# Fitting a minibinder to a NinB family protein

The starting design is a helical minibinder of 92 residues that rests against a NinB family protein from Burkholderiales, mainly through its second and third helices. All structures and binding outcomes here are computational estimates, and none has been measured.

Target sequence: MKKTFVLAHQTARYSAVKAVQSAPDGYMVQVSEPTRTLEQNAAQWPYLQGFADQKQLCINGSMQHVTPDDWKDVLTACWNGETRMAAFDGKVIMLPQCTRSMLKSVFSDWMEYLVAMAAQSGVEPVYKSERMAA

Starting design: MDPHERLLAFLSPEQREQVERILAFMDQQFLQIVEEAEDDPESDELQRKYWYLMEAYAAYNELYEEPSSERFQRFVDAYNDFVEFLRRAANQ

Backbone model:
Amino acid sequence: MKKTFVLAHQTARYSAVKAVQSAPDGYMVQVSEPTRTLEQNAAQWPYLQGFADQKQLCINGSMQHVTPDDWKDVLTACWNGETRMAAFDGKVIMLPQCTRSMLKSVFSDWMEYLVAMAAQSGVEPVYKSERMAA
Amino acid sequence: MDPHERLLAFLSPEQREQVERILAFMDQQFLQIVEEAEDDPESDELQRKYWYLMEAYAAYNELYEEPSSERFQRFVDAYNDFVEFLRRAANQ
């Protein structure tokens, strides 16, 4: 039988110790690091949520709150200075930013821009836990 | 007192069972997210799921370190936010 303990919380850590202490002779124990890429890439979302909660966009003459996804589209366009625009039947439509735009710069440069724009705009990142609120 | 024992003493029997169910679900979701991220590490949806989940874990660890009704409620609220995000993502 294989038991997996996610060491993201102290109850799992306690249980993992108990499991090792009670395991029969000849059992194996593995401790491995989860992917760091997911954790690093997820860091943008507290800031994007901050913009969504704390700032409005003027859309068709009306100030309104938009989603974190909408803010990502807007801010990545501002960061890159390139916007995909389509024209059809006399109308102009802004297309979503593609991942290729993100590939012009390393993700760390995007995060630096996002953090700077949050500071400049008076936007605080949104966190649910006390450890991040400090 | 051992922090594990201190938390158990703080929680009612019903709260202990609730916490057990919540942590089991969160751990299952963590493992699923990590597995899916191997195939699509740039997925915005997976990144957001991961973020909500980590916030719920952090709130639990604060409850574990120093139990209180406020911290219990913060943990439950963070967990509910995570579940709500999962529900919205499933509905597209």

Binder helix 2 runs past target Val6, His9 and Thr11. Helix 3 stretches from the target helix bearing Leu38, Asn41 and Trp45 to the target's His9 loop and C-terminal tail, where helix 4 adds salt bridges.

Each variant is built on, and compared with, the best design so far, called the current lead. Target residues are marked as such, and all others belong to the binder.

## The His9 loop, Trp45 patch and tail of the target

What follows from Leu23 to Ser with Tyr60 to Gly? Both original residues lie against target His9 and Thr11, and Tyr60 hydrogen-bonds to that threonine.

Prediction: The variant is expected to be a weaker binder and is dropped. Ser23 only grazes target His9, and Gly60 makes no lasting contact. Lost packing is the likely cause, though the two effects cannot be separated.

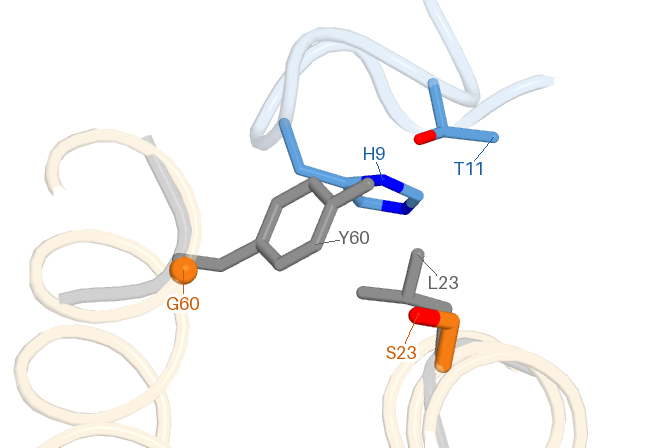
Leu23 to Ser and Tyr60 to Gly beside target His9 and Thr11, with old side chains gray, new ones orange and target residues blue. These views use one predicted model apiece and draw its polar contacts as dashes; the discussion ignores those that don't recur across predictions.

What does Arg48 to His do, given that the arginine leans on target Trp45 and forms a salt bridge with target Asp69?

Prediction: It underperforms in silico and is not kept. His48 touches target Trp45 and Pro68, which apparently does not repay the lost salt bridge in this design.

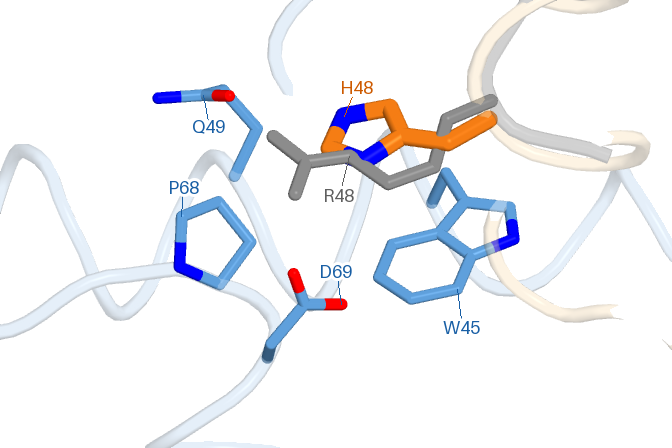
Arg48 to His near target Trp45, Pro68 and Asp69.

Ala58 only skims target Ser129 and Arg131. How does Ala58 to Asn fare?

Prediction: Modelled binding is about the same, so alanine stays. Asn58 reaches target Met132, to no evident benefit.

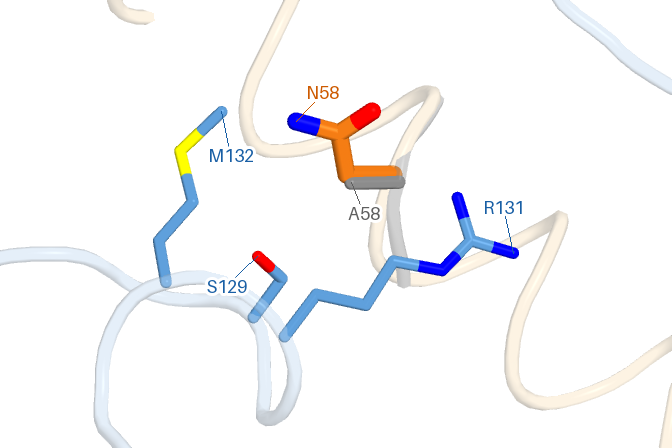
Ala58 to Asn with target Ser129, Arg131 and Met132.

What about Val34 to Tyr with Asn61 to Asp? Val34 has no regular partner, while Asn61 touches target His9 and hydrogen-bonds to the backbone of target Ala8 and Gln10.

Prediction: This variant is predicted to bind more tightly and becomes the current lead. Tyr34 lies against target Pro34 and Leu38. Asp61 keeps the backbone bond to target Gln10 and contacts target His9 and Arg131, while Trp51 and Met54 now meet target Met132. The aromatic ring may fill unused space, but the gain belongs to the pair.

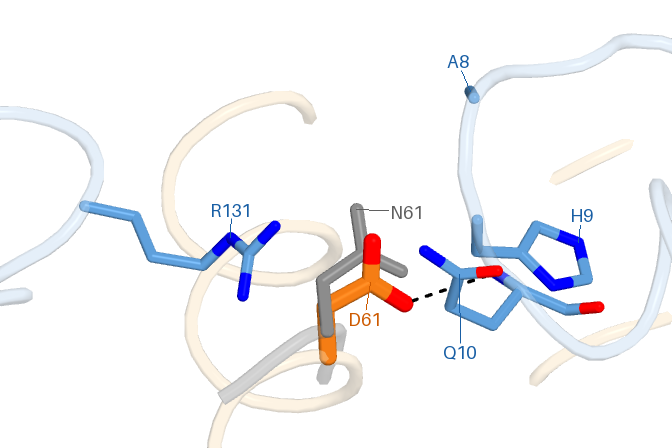
Asn61 to Asp among target Ala8, His9, Gln10 and Arg131.

## Around target Asn41 and Val6

Gln47 contacts target Leu38, Asn41 and Ala42, and hydrogen-bonds to target Gln44 and Trp45. What comes of Gln47 to Ser?

Prediction: The variant outperforms the current lead in silico and replaces it. Ser47 retains the contact with target Asn41 and the bond to target Trp45, and Trp51 settles against target Trp45 and Gln49. A shorter polar side chain may let the helices seat better.

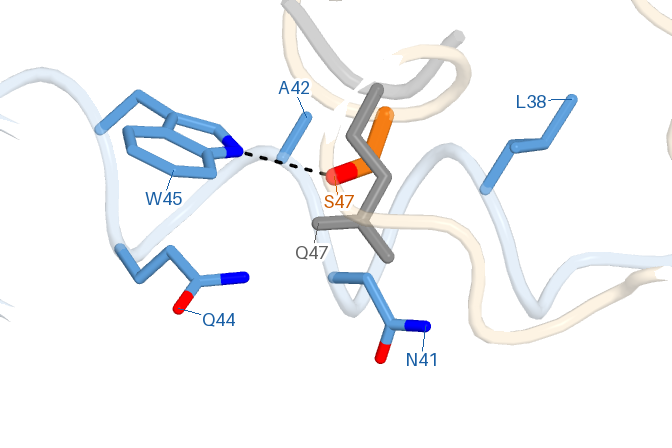
Gln47 to Ser facing target Asn41, Gln44 and Trp45.

How does Leu31 to Ala turn out, where the leucine covers target Thr4 and Val6?

Prediction: By the model, it is less likely to bind, so leucine stays. Ala31 has no steady partner, and Asp27 leaves target Val6. A methyl group seems too short to cover this patch.

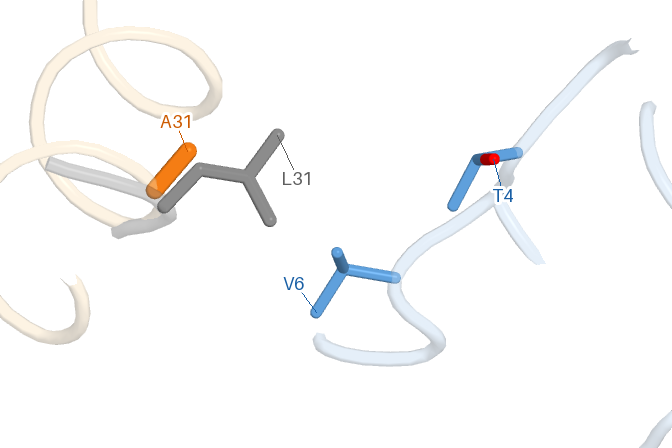
Leu31 to Ala opposite target Thr4 and Val6.

Ser47 touches target Asn41 and hydrogen-bonds to target Trp45. What is the effect of Ser47 to Ala?

Prediction: A far weaker binder is expected, and serine is retained. Ala47 fits against target Asn41 and Ala42, but the hydrogen bond is gone and helix 2 sheds some contacts. The serine hydroxyl thus appears important.

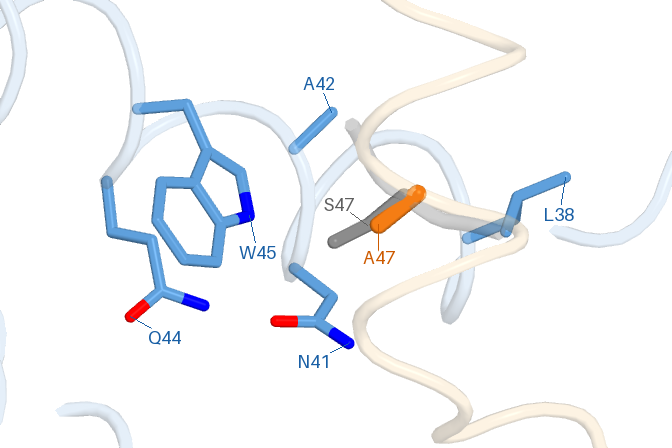
Ser47 to Ala beside target Asn41, Ala42 and Trp45.

And Glu42 to Thr, at a loop position that just brushes target Asn41?

Prediction: Computed binding hardly moves, and the current lead stands. Thr42 is just as peripheral, which probably explains the tie.

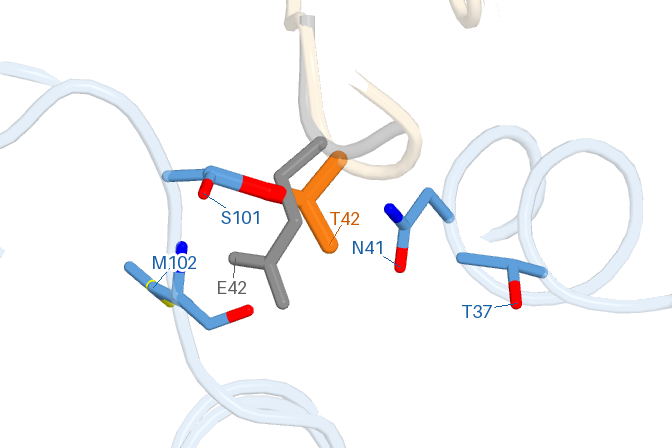
Glu42 to Thr near target Thr37, Asn41, Ser101 and Met102.

What if Leu46 to Ile accompanies Ser47 to Ile? Leu46 grazes target Leu38, and Ser47 engages target Asn41 and Trp45.

Prediction: The model rates this variant far less likely to bind, and it is discarded. It cannot be placed reliably on the target, so its contacts are unknown. A branched side chain without a hydroxyl may not suit position 47, though position 46 could contribute.

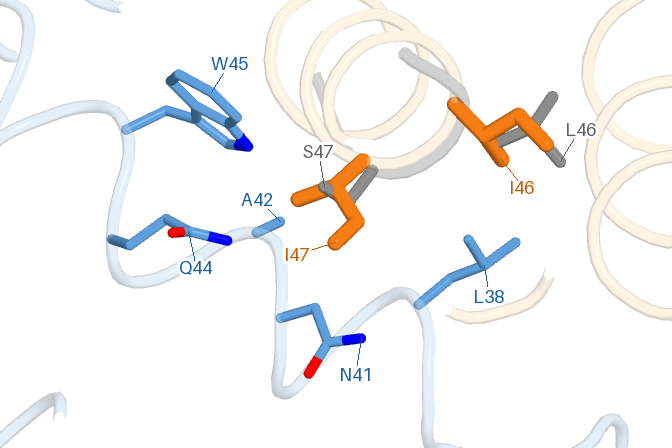
Leu46 to Ile and Ser47 to Ile, overlaid on the current lead's pose, with target Leu38, Asn41 and Trp45.

In the current lead, Tyr34 meets target Pro34 and Leu38 and hydrogen-bonds to the backbone of target Thr35. What does Tyr34 to Gln change?

Prediction: The two perform alike in silico, and tyrosine stays. Gln34 gives up target Leu38 but keeps the other contacts and adds a bond to the side chain of target Thr35, plausibly an even trade.

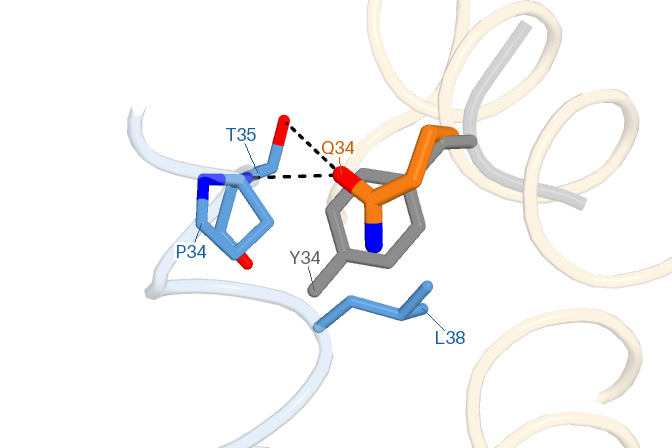
Tyr34 to Gln against target Pro34, Thr35 and Leu38.

## Along binder helices 2 and 3

How does Glu55 to Lys with Glu62 to Asp compare? Both glutamates nestle into the target's tail, Glu55 hydrogen-bonding to the backbone of target Lys128 and Ser129, and Glu62 to that of target Glu130 and Arg131.

Prediction: The variant is predicted to bind far more weakly and is set aside. Those backbone bonds all vanish. Lys55 bonds to target Gln49 instead, and Asp62 is left near the like charge of target Glu130. Lysine cannot accept hydrogen bonds from backbone amides, and aspartate may be too short to reach them.

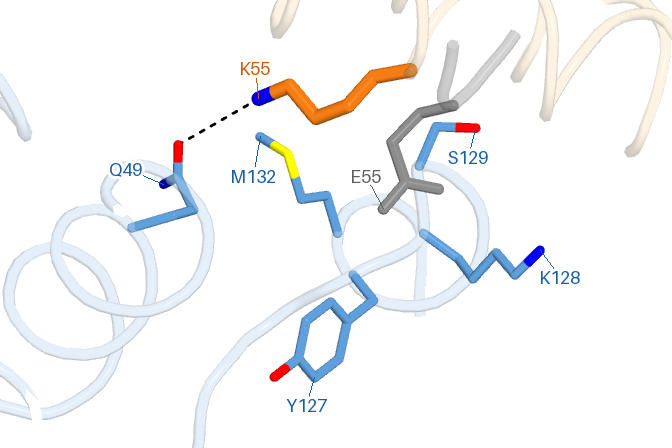
Glu55 to Lys with target Gln49, Lys128, Ser129 and Met132.

Leu46 makes only glancing contact with target Leu38. What happens with Leu46 to Arg?

Prediction: It underperforms in silico, so leucine remains. Arg46 is equally marginal, and Tyr34 loses its backbone bond to target Thr35. The arginine's own contacts do not explain the decline.

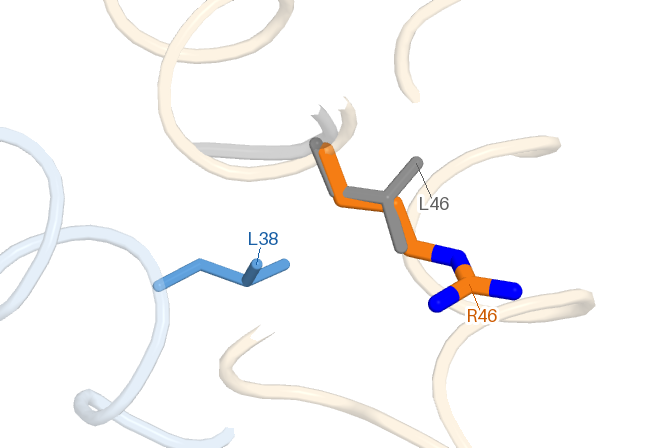
Leu46 to Arg next to target Leu38.

What of Leu23 to Tyr, where the leucine rests on target His9 and Thr11?

Prediction: This is expected to be a much weaker binder and is not kept. Tyr23 touches target Thr11 and bonds to the backbone of target Ala12, but both it and Asp27 lose their hold on target His9. The larger ring may disturb the local fit.

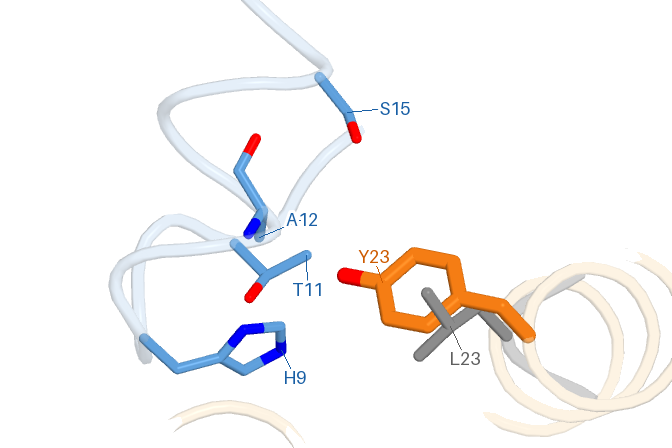
Leu23 to Tyr beside target His9, Thr11 and Ala12.

What does Arg48 to His do in the current lead, where the arginine touches target Trp45 and Pro68 and pairs with target Asp69?

Prediction: Here it is predicted to bind more tightly, and it becomes the current lead. His48 keeps the packing without the salt bridge. Elsewhere, Glu42 bonds to target Asn41, Tyr52 meets target Lys128, and Arg71 pairs with target Glu130. Since the same substitution lowers predicted binding in the starting design, its value seems to depend on the intervening changes, perhaps the neighbouring Ser47.

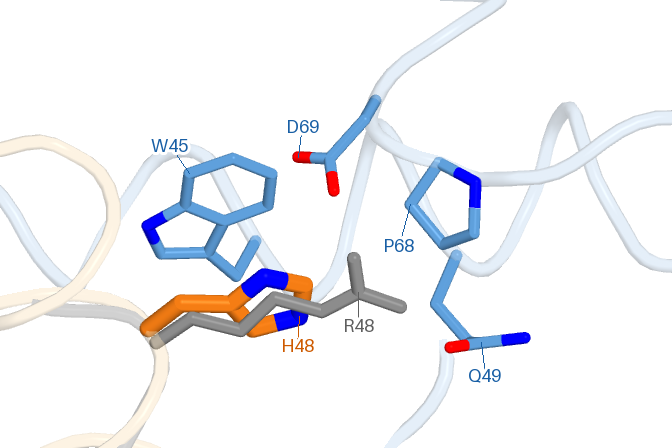
Arg48 to His with target Trp45, Gln49, Pro68 and Asp69.

## The binder loop between helices 2 and 3

Glu42 now hydrogen-bonds to target Asn41, while Leu46 skims target Leu38. What results from Glu42 to Leu with Leu46 to Asn?

Prediction: Binding is less likely, by the model, and neither substitution is kept. Leu42 trades its hydrogen bond for contact with target Ser101 and Met102, and Asn46 stays peripheral. Either the lost bond or asparagine's poor fit in helices could be responsible.

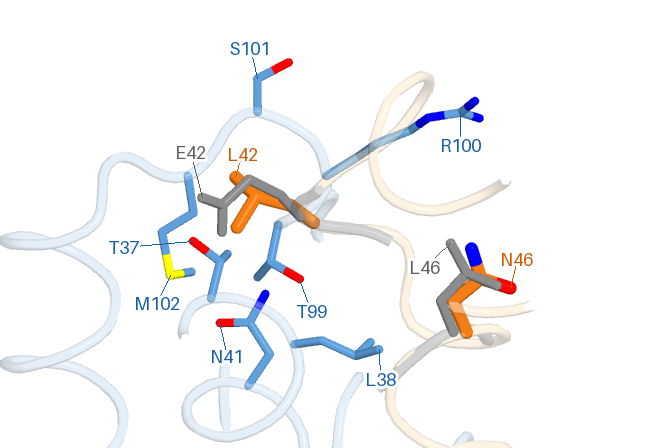
Glu42 to Leu and Leu46 to Asn near target Leu38, Asn41, Ser101 and Met102.

How about Glu5 to Gln with Pro41 to Leu? Glu5 has no stable target contact, and Pro41 lightly brushes target Thr37, Leu38 and Asn41.

Prediction: Expected binding is essentially unchanged, as is the current lead. Gln5 grazes target Tyr14 and Leu41 rests on target Thr35 and Thr37, rim contacts that seem to add little.

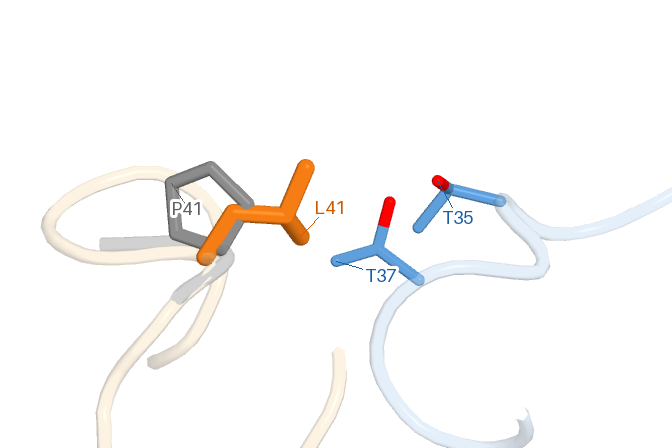
Pro41 to Leu beside target Thr35 and Thr37.

## Between the target's His9 loop and tail

Tyr57 lies against target Ala8 and His9. Where does Tyr57 to Gln lead?

Prediction: The variant underperforms by a wide margin in silico, so tyrosine stays. Gln57 scarcely reaches target Ala8, Leu23 loses target Thr11, and Asp27 and Leu31 lose target Val6. The ring probably supports this whole patch.

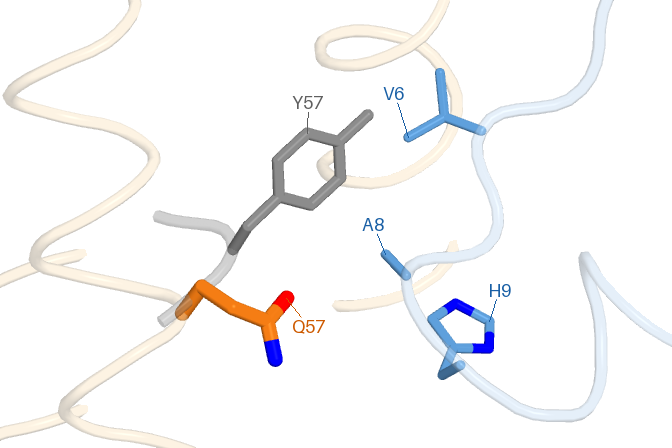
Tyr57 to Gln facing target Val6, Ala8 and His9.

What does the reversion Asp61 to Asn show? The aspartate touches target His9, Gln10 and Arg131 and bonds to that glutamine's backbone.

Prediction: Modelled binding stays level, and aspartate is retained. Asn61 regains the backbone bond to target Ala8 but leaves target Arg131. This hints that Val34 to Tyr drives the gain of the earlier pair, although the surrounding sequence now differs.

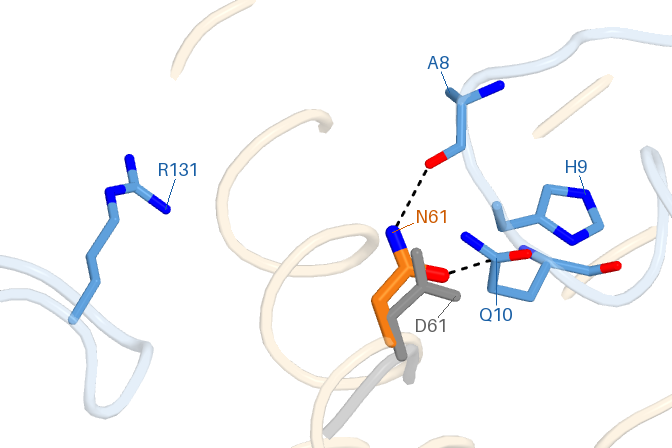
Asp61 to Asn among target Ala8, His9, Gln10 and Arg131.

Glu42 bonds to target Asn41, and Glu62 to the backbone of target Glu130 and Arg131. What follows from Glu42 to Gln with Glu62 to Ile?

Prediction: The variant roughly matches the current lead in silico and is not adopted. Gln42 preserves its bond, whereas Ile62 only skims target Ser129. Relief of charge repulsion with target Glu130 may offset the lost backbone bonds. That tolerance points to Glu55 to Lys as the likelier cause of the earlier steep drop.

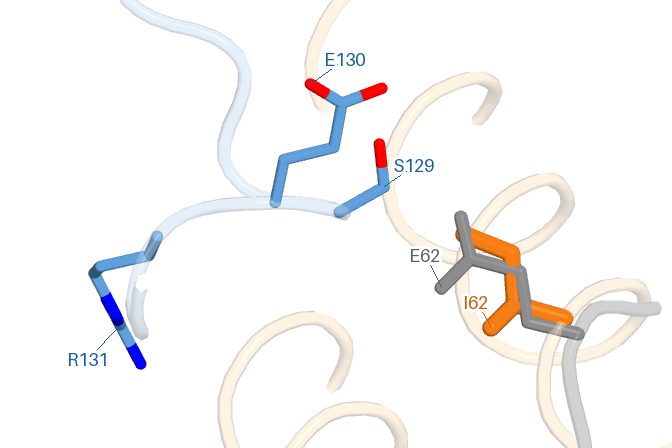
Glu62 to Ile near target Ser129, Glu130 and Arg131.

## The whole interface

The best design overall carries Val34 to Tyr, Gln47 to Ser, Arg48 to His and Asn61 to Asp, and it is expected to be a far stronger binder than the starting design. Its interface is predicted with confidence.

Final design: MDPHERLLAFLSPEQREQVERILAFMDQQFLQIYEEAEDDPESDELSHKYWYLMEAYAAYDELYEEPSSERFQRFVDAYNDFVEFLRRAANQ

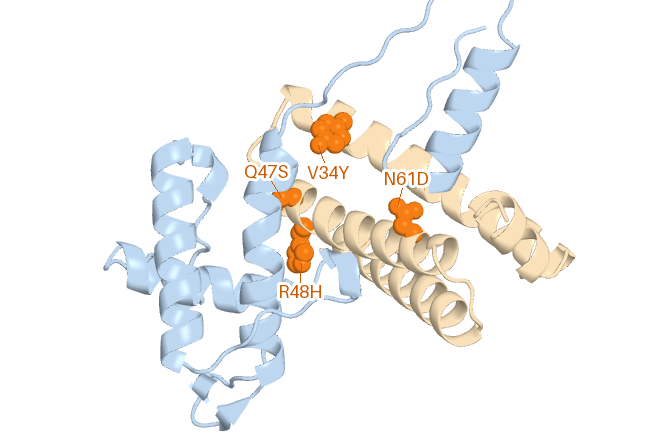
The final complex, with the target pale blue, the binder pale orange and side chains that differ from the start as orange spheres.

Along the target's Trp45 helix, the predictions favor a small hydrogen-bonding side chain at binder position 47, with serine ahead of glutamine and far ahead of alanine. Position 34 suits a residue that reaches target Pro34 and Thr35, either tyrosine or glutamine. Histidine at 48 helps with the other three substitutions present, but hurts alone.

Around target Val6 and His9, the predictions favor aromatic Tyr57 and leucines at 23 and 31, while position 61 takes aspartate or asparagine. At the target's tail, they favor keeping the backbone-binding carboxylate of Glu55, though that evidence comes from paired substitutions.

The changes to avoid are trimming the side chains that cover the target's His9 loop, enlarging Leu23 to tyrosine, removing the Ser47 hydroxyl, placing arginine at 46 and, probably, reversing the charge at 55. The extra contacts tried at positions 41 and 58 bring no predicted gain.